# Mutating a minibinder against a Hyphomicrobiales membrane protein

A phenylalanine stands out from one helix of this target, a membrane protein from Hyphomicrobiales, with an isoleucine one turn away. A 63-residue minibinder lays two helices across this site. All structures and binding outcomes here are computed, not measured.

Target: MTALTRPRHGLLPGLLIGLGLGGFFDGIVLHQLLQWHHMLSSWYPITSLEALELNTRWDGYFHSATYVLAVLGIFLLWRRGFSQDGRALAGTVLLGWGAFNLVEGLIDHQILGVHHVNETVSRAAWPWWDAGFLLWGAAMAVAGGLLVWGRL

Starting binder: NKKIKIVVKLQDFLMKKLKKNVKKIAKKFKGDDDDTLKKIYNQQLLSLQQFQFVLLLLIKVAD

Predicted complex (target, then binder):
Amino acid sequence: MTALTRPRHGLLPGLLIGLGLGGFFDGIVLHQLLQWHHMLSSWYPITSLEALELNTRWDGYFHSATYVLAVLGIFLLWRRGFSQDGRALAGTVLLGWGAFNLVEGLIDHQILGVHHVNETVSRAAWPWWDAGFLLWGAAMAVAGGLLVWGRL
Amino acid sequence: NKKIKIVVKLQDFLMKKLKKNVKKIAKKFKGDDDDTLKKIYNQQLLSLQQFQFVLLLLIKVAD
Repeated sequence: MTALTRPRHGLLPGLLIGLGLGGFFDGIVLHQLLQWHHMLSSWYPITSLEALELNTRWDGYFHSATYVLAVLGIFLLWRRGFSQDGRALAGTVLLGWGAFNLVEGLIDHQILGVHHVNETVSRAAWPWWDAGFLLWGAAMAVAGGLLVWGRL
Repeated sequence: NKKIKIVVKLQDFLMKKLKKNVKKIAKKFKGDDDDTLKKIYNQQLLSLQQFQFVLLLLIKVAD
């Protein structure tokens, strides 16, 4: 009975935070620290300083969008108070981060091809890294779903 | 507090890595436009500042 009356909007704050954290991991770790790829690096390879500036600018646009998602999620969490189950919150964050990998991996890597996960290795290996990114996203989504199971 | 100190330490680490990477970029593209390098640095710095702000905001809301 009480489980049937739990608001579905309890999922949203953690989901948005997770989407934003996925974007920060991608932008800070993969783009800036490891430099495995940039936002448009398959379309505009990093062969000149101008190409890097273009890619970094688009990295910034993308990262700012995921920044807004994270802030919105935190604002909604604040508005709802802190009564939500901590396990459920952690699960929704992990679900959101997994969803980021799945969506970004399908759209950017597979459909558009604007970049791929690891462009520092031979092209023969690129699909394997892309598949790993999707599988890691799926693993996080499953783990997040299991954490929230029966808790929302 | 302890959580804030961790965030500051992480930001310091990321800033050191950013500066190191900009130096590598400058060497790789020898003779390059200082204005273009500054644009690259400033955009990456903004991303680090956004990340730090999100982490501090999470600490504030959780506490």

Each variant mutates the running best, initially the starting binder, and is compared with it.

## I to V at position 59

With I to V at position 59, predicted binding is about the same. Neither side chain at this second-helix position makes steady contact with the target. The running best stands.

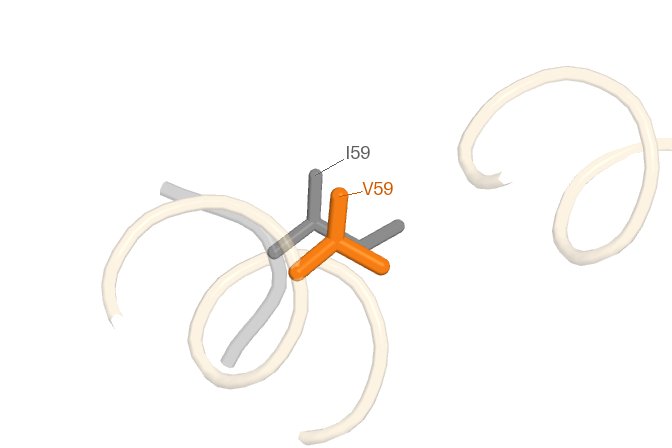
I to V at position 59, with no target residue close enough to draw; close-ups show old side chains gray, new ones orange and target residues blue. The close-ups each come from a single predicted structure, whose polar contacts are dashed; only those that persist from model to model count as bonds in the text.

## F to Y at position 53

F to Y at position 53 leaves the modelled grip essentially as it was. Either ring rests on target Y67 from the second helix, and the hydroxyl finds no new partner. F53 stays.

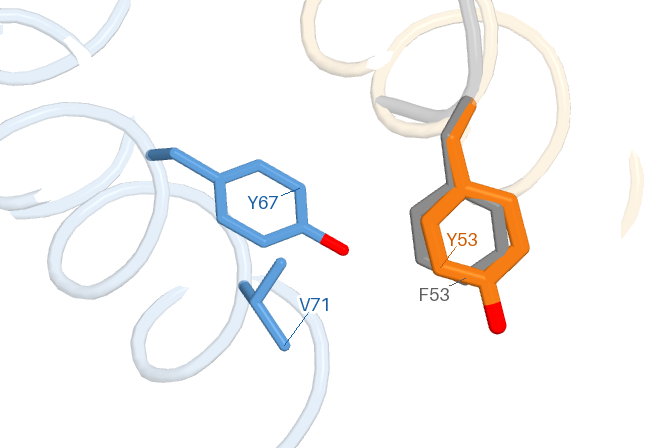
F to Y at position 53, with target Y67 and V71.

## N to T at position 21, F to S at position 29

Predicted binding under N to T at position 21 and F to S at position 29 is impaired. In the first helix, binder 21 trades a hydrogen bond to the target Q32 backbone for contact with Q35. The ring at 29 covered target T47, S48 and L49, while serine reaches only S48. Either loss could matter, and both mutations are dropped.

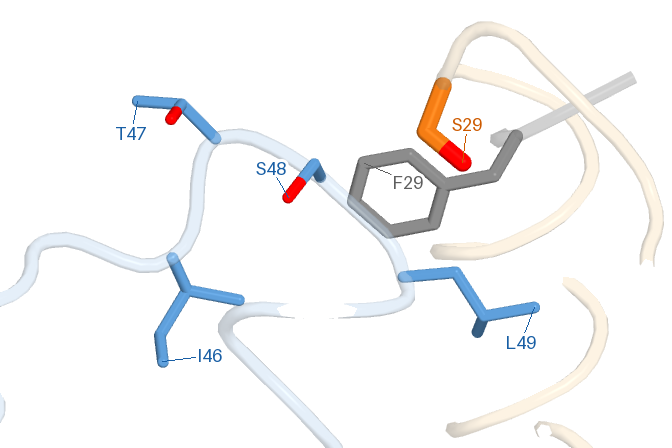
F to S at position 29, with target I46, T47, S48 and L49.

## K to R at position 39

K to R at position 39 is expected to leave the binder about as able to bind. Lysine lies against target E53, and arginine forms a salt bridge with it. Binder Q50 loses its hydrogen bond to target S64, perhaps offsetting that gain. K39 stays.

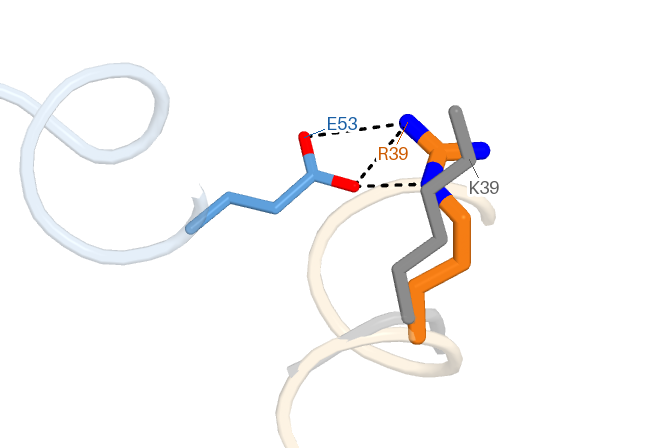
K to R at position 39, with target E53.

## F to L at position 29, S to H at position 47

The sequence containing F to L at position 29 and S to H at position 47 is predicted to bind more tightly. Leucine keeps target T47 and S48, exchanging L49 for I46 and L52. In the second helix, histidine gives up serine's hydrogen bond to target H63 but still touches that residue and reaches F24 and G27. Binder Q43 also gains hydrogen bonds to target E53 and T56. Neither mutation can be credited alone, and together they become the running best.

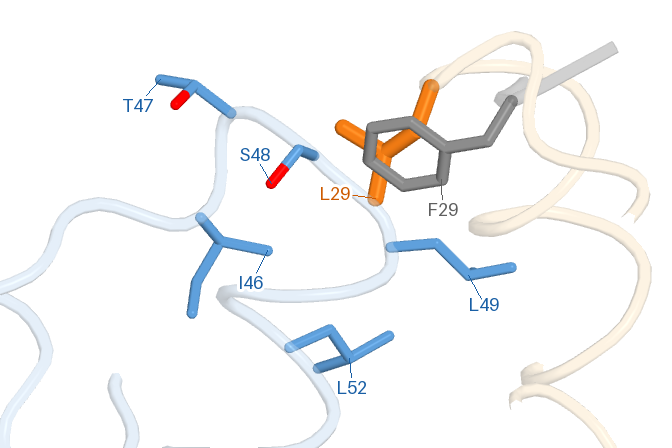
F to L at position 29, with target I46, T47, S48, L49 and L52.

## D to A at position 32

With D to A at position 32, predicted binding is worse. Both side chains only graze target L49 from the binder's loop, but binder T36 loses target E53 and L37 loses L49. Aspartate may help position the start of the second helix, and it stays.

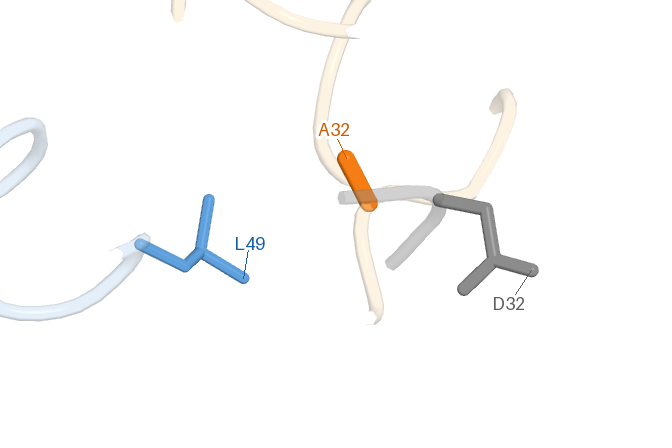
D to A at position 32, with target L49.

## L to S at position 18

L to S at position 18 leaves the modelled grip much as it was. Leucine in the first helix scarcely meets target Q32, whereas serine hydrogen-bonds to it. Neighboring binder K17 loses target L33, possibly cancelling the benefit. L18 stays.

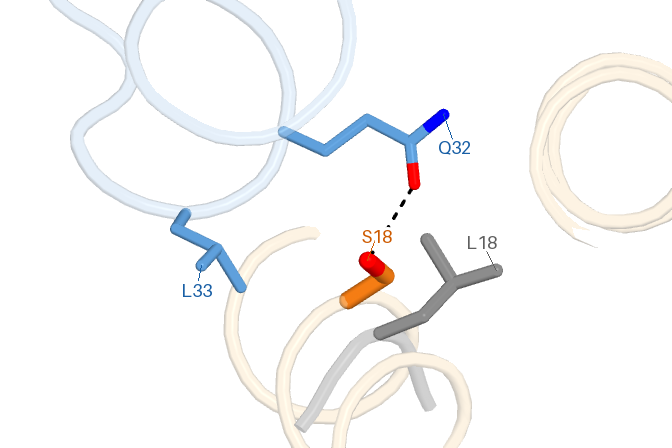
L to S at position 18, with target Q32 and L33.

## Q to K at position 44

Predicted binding under Q to K at position 44 is preserved. Lysine retains this second-helix position's backbone hydrogen bond to target Q32 and its packing against Q32 and T56. It adds a hydrogen bond to target H38, while binder N21 and Q43 lose hydrogen bonds. Q44 stays.

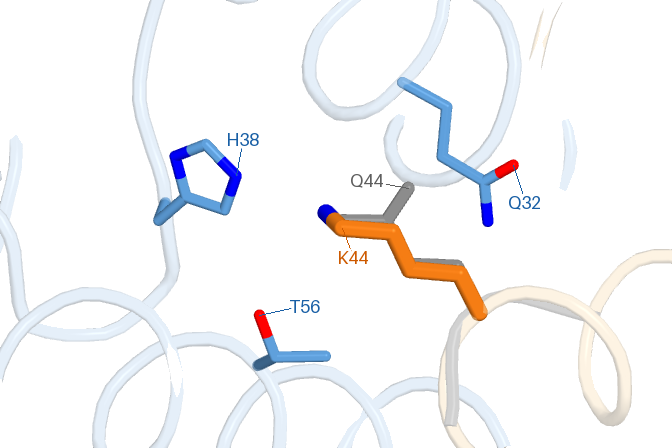
Q to K at position 44, with target Q32, H38 and T56.

## H to L at position 47

H to L at position 47 is expected to make the binder better able to bind. Leucine keeps histidine's contacts with target F24, G27 and H63 and adds I28. A flexible, nonpolar side chain plausibly suits this largely greasy hollow better than a polar ring. This variant becomes the running best.

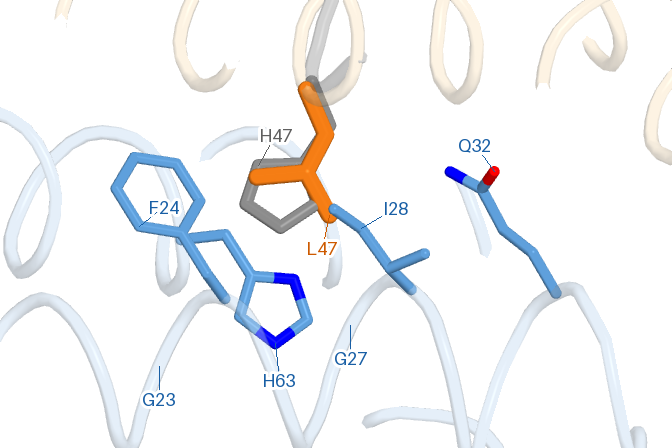
H to L at position 47, with target F24, G27, I28 and H63.

## D to A at position 33

The sequence containing D to A at position 33 is predicted to bind more loosely. This loop aspartate sits near the like charge of target E50, so alanine, which just brushes L49 and E50, might seem a relief. The local contacts do not explain the decline, though binder I25 loses target L52 and Q43 loses its hydrogen bond to E53. Loop shape may again be involved. D33 stays.

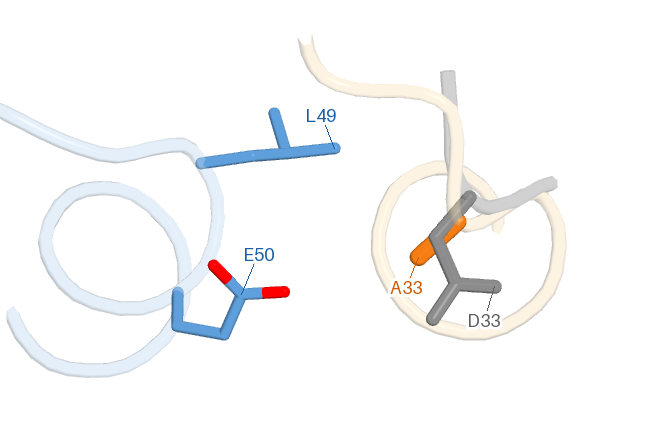
D to A at position 33, with target L49 and E50.

## Q to T at position 44

With Q to T at position 44, predicted binding is far worse. Threonine hardly reaches target Q32 or T56, and the backbone hydrogen bond to Q32 disappears. Since lysine is tolerated, the position probably needs a long side chain, unbranched near the backbone. Q44 stays.

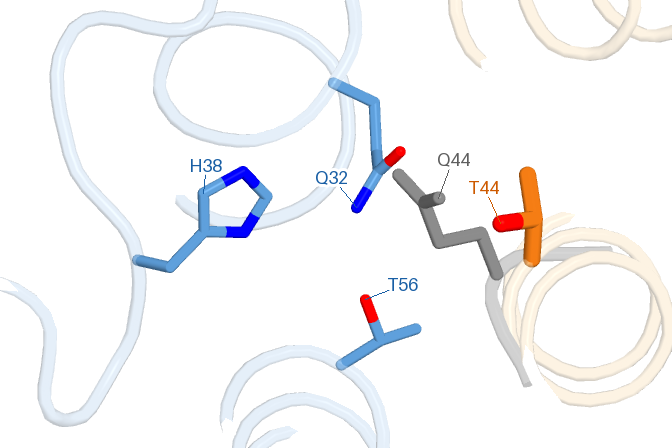
Q to T at position 44, with target Q32, H38 and T56.

## L to F at position 47

L to F at position 47 greatly loosens the modelled grip. Phenylalanine touches target Q32 and H63 but abandons F24, G27 and I28. The hollow accepts histidine and favors leucine, so this larger ring is probably too bulky to seat there. L47 stays.

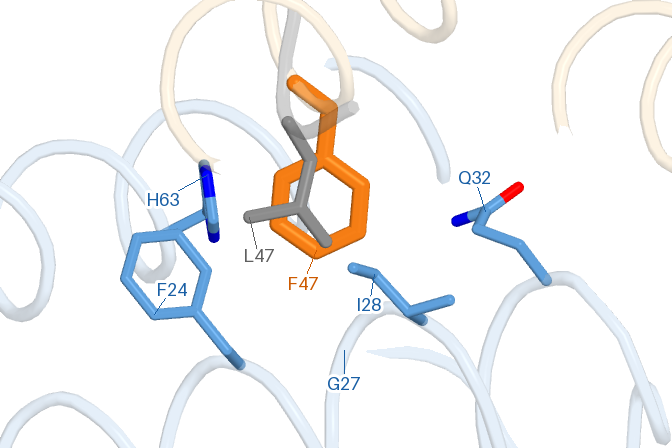
L to F at position 47, with target F24, G27, I28, Q32 and H63.

## K to H at position 17, F to R at position 51

Predicted binding under K to H at position 17 and F to R at position 51 is severely impaired. Histidine in the first helix nearly loses lysine's contact with target L33. Arginine in the second keeps phenylalanine's partners, target F24 and I28, adding G27 and a hydrogen bond to Q32, but binder L47 loses F24. Burying a charge in this nonpolar patch is a likely cost, though position 17 may contribute. Both mutations are dropped.

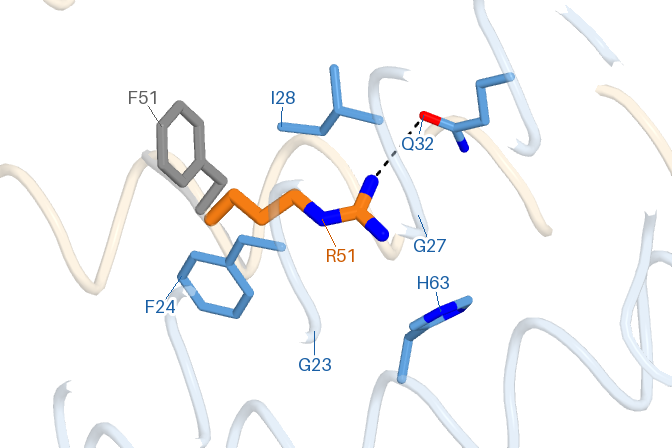
F to R at position 51, with target F24, G27, I28 and Q32.

## Q to M at position 50

Q to M at position 50 is expected to leave binding about level. Both side chains reach from the second helix to target F24 and Y67. Methionine replaces the hydrogen bond to target S64 with packing, suggesting that the bond is dispensable. Q50 stays.

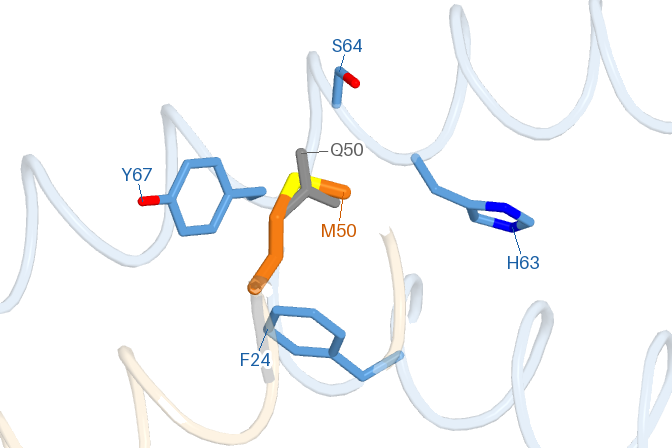
Q to M at position 50, with target F24, S64 and Y67.

## L to D at position 37, F to W at position 53

The sequence containing L to D at position 37 and F to W at position 53 is predicted to bind far more loosely. Both second-helix positions all but lose their target partners, L49 for 37 and Y67 for 53. Aspartate is a poor match for a leucine surface, and tryptophan may be too large where tyrosine fits. Their effects cannot be separated, and neither is kept.

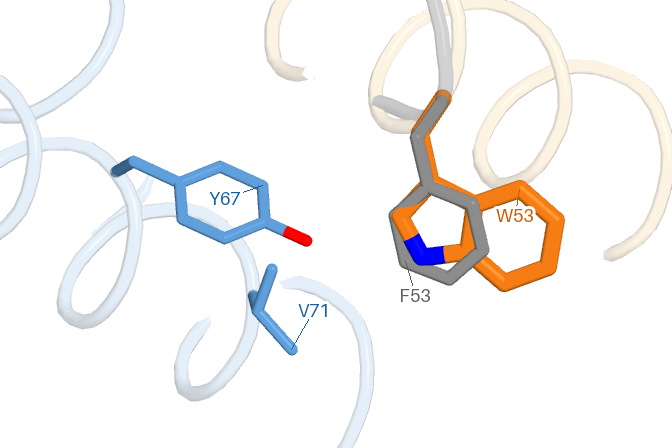
F to W at position 53, with target Y67 and V71.

## F to A at position 51

With F to A at position 51, predicted binding is worse. Alanine still touches target F24 but no longer reaches I28, suggesting that the ring's value lies in covering both. F51 stays.

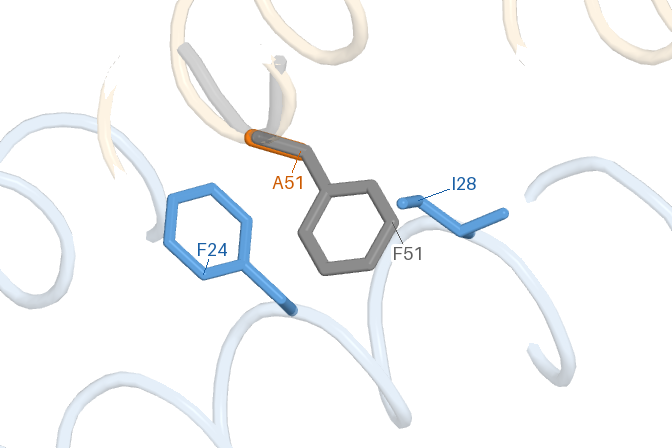
F to A at position 51, with target F24 and I28.

## L to Y at position 48, F to M at position 51

L to Y at position 48 with F to M at position 51 greatly loosens the modelled grip. Tyrosine keeps leucine's contact with target I28 and adds packing and a hydrogen bond to Q32, while methionine retains F24 and I28. In the first helix, however, binder L14, L18 and N21 lose contacts with target L33, Q32 and Q35, respectively. Tyrosine may crowd that helix, or methionine may fit less snugly than the ring. Both are dropped.

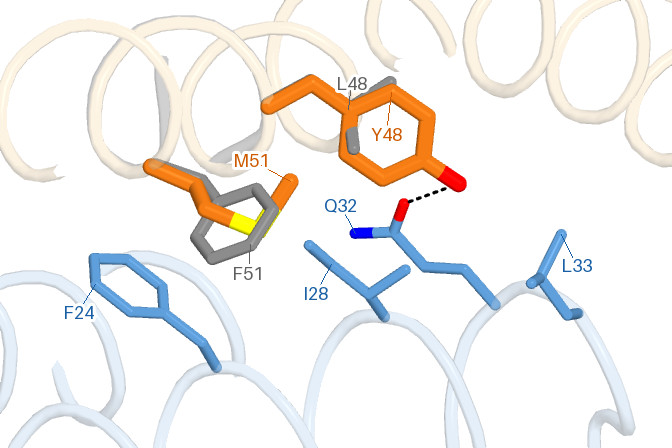
L to Y at position 48 and F to M at position 51, with target F24, I28, Q32 and L33.

## What this target wants

The best design carries F to L at position 29 and S to L at position 47, the latter by way of histidine. It is predicted to bind far better than the starting binder, with a confidently modelled interface.

Final binder: NKKIKIVVKLQDFLMKKLKKNVKKIAKKLKGDDDDTLKKIYNQQLLLLQQFQFVLLLLIKVAD

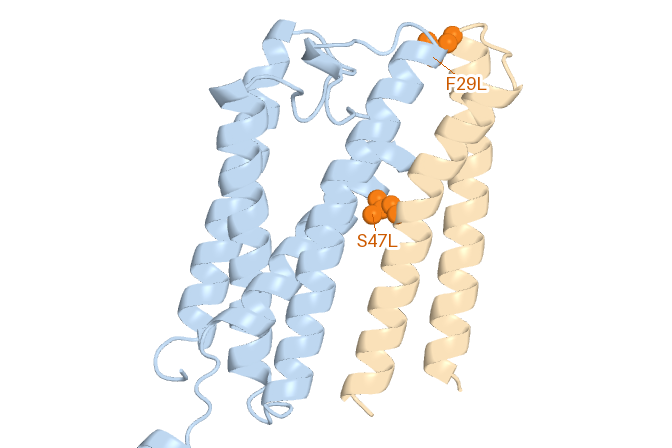
The final complex, with the target pale blue, the binder pale orange and side chains that differ from the start as orange spheres.

The predictions favor a closely fitted nonpolar core over target F24, G27 and I28, with leucine at binder 47, phenylalanine at 51 and L48 alongside. Binder 44 needs a long side chain, glutamine or lysine, against target Q32 and T56. Binder L29 and L37 cover the patch around target L49, though mutations at these positions only come in pairs. Binder 50 accepts glutamine or methionine, and 53 accepts phenylalanine or tyrosine against target Y67.

The predictions argue against phenylalanine at 47, threonine at 44, alanine at 51 and alanine in place of either loop aspartate at 32 or 33. Charged replacements at 37 and 51 are also suspect. An added hydrogen bond or salt bridge at 18, 39 or 44 brings no clear predicted gain, so nonpolar fit appears to deserve attention first.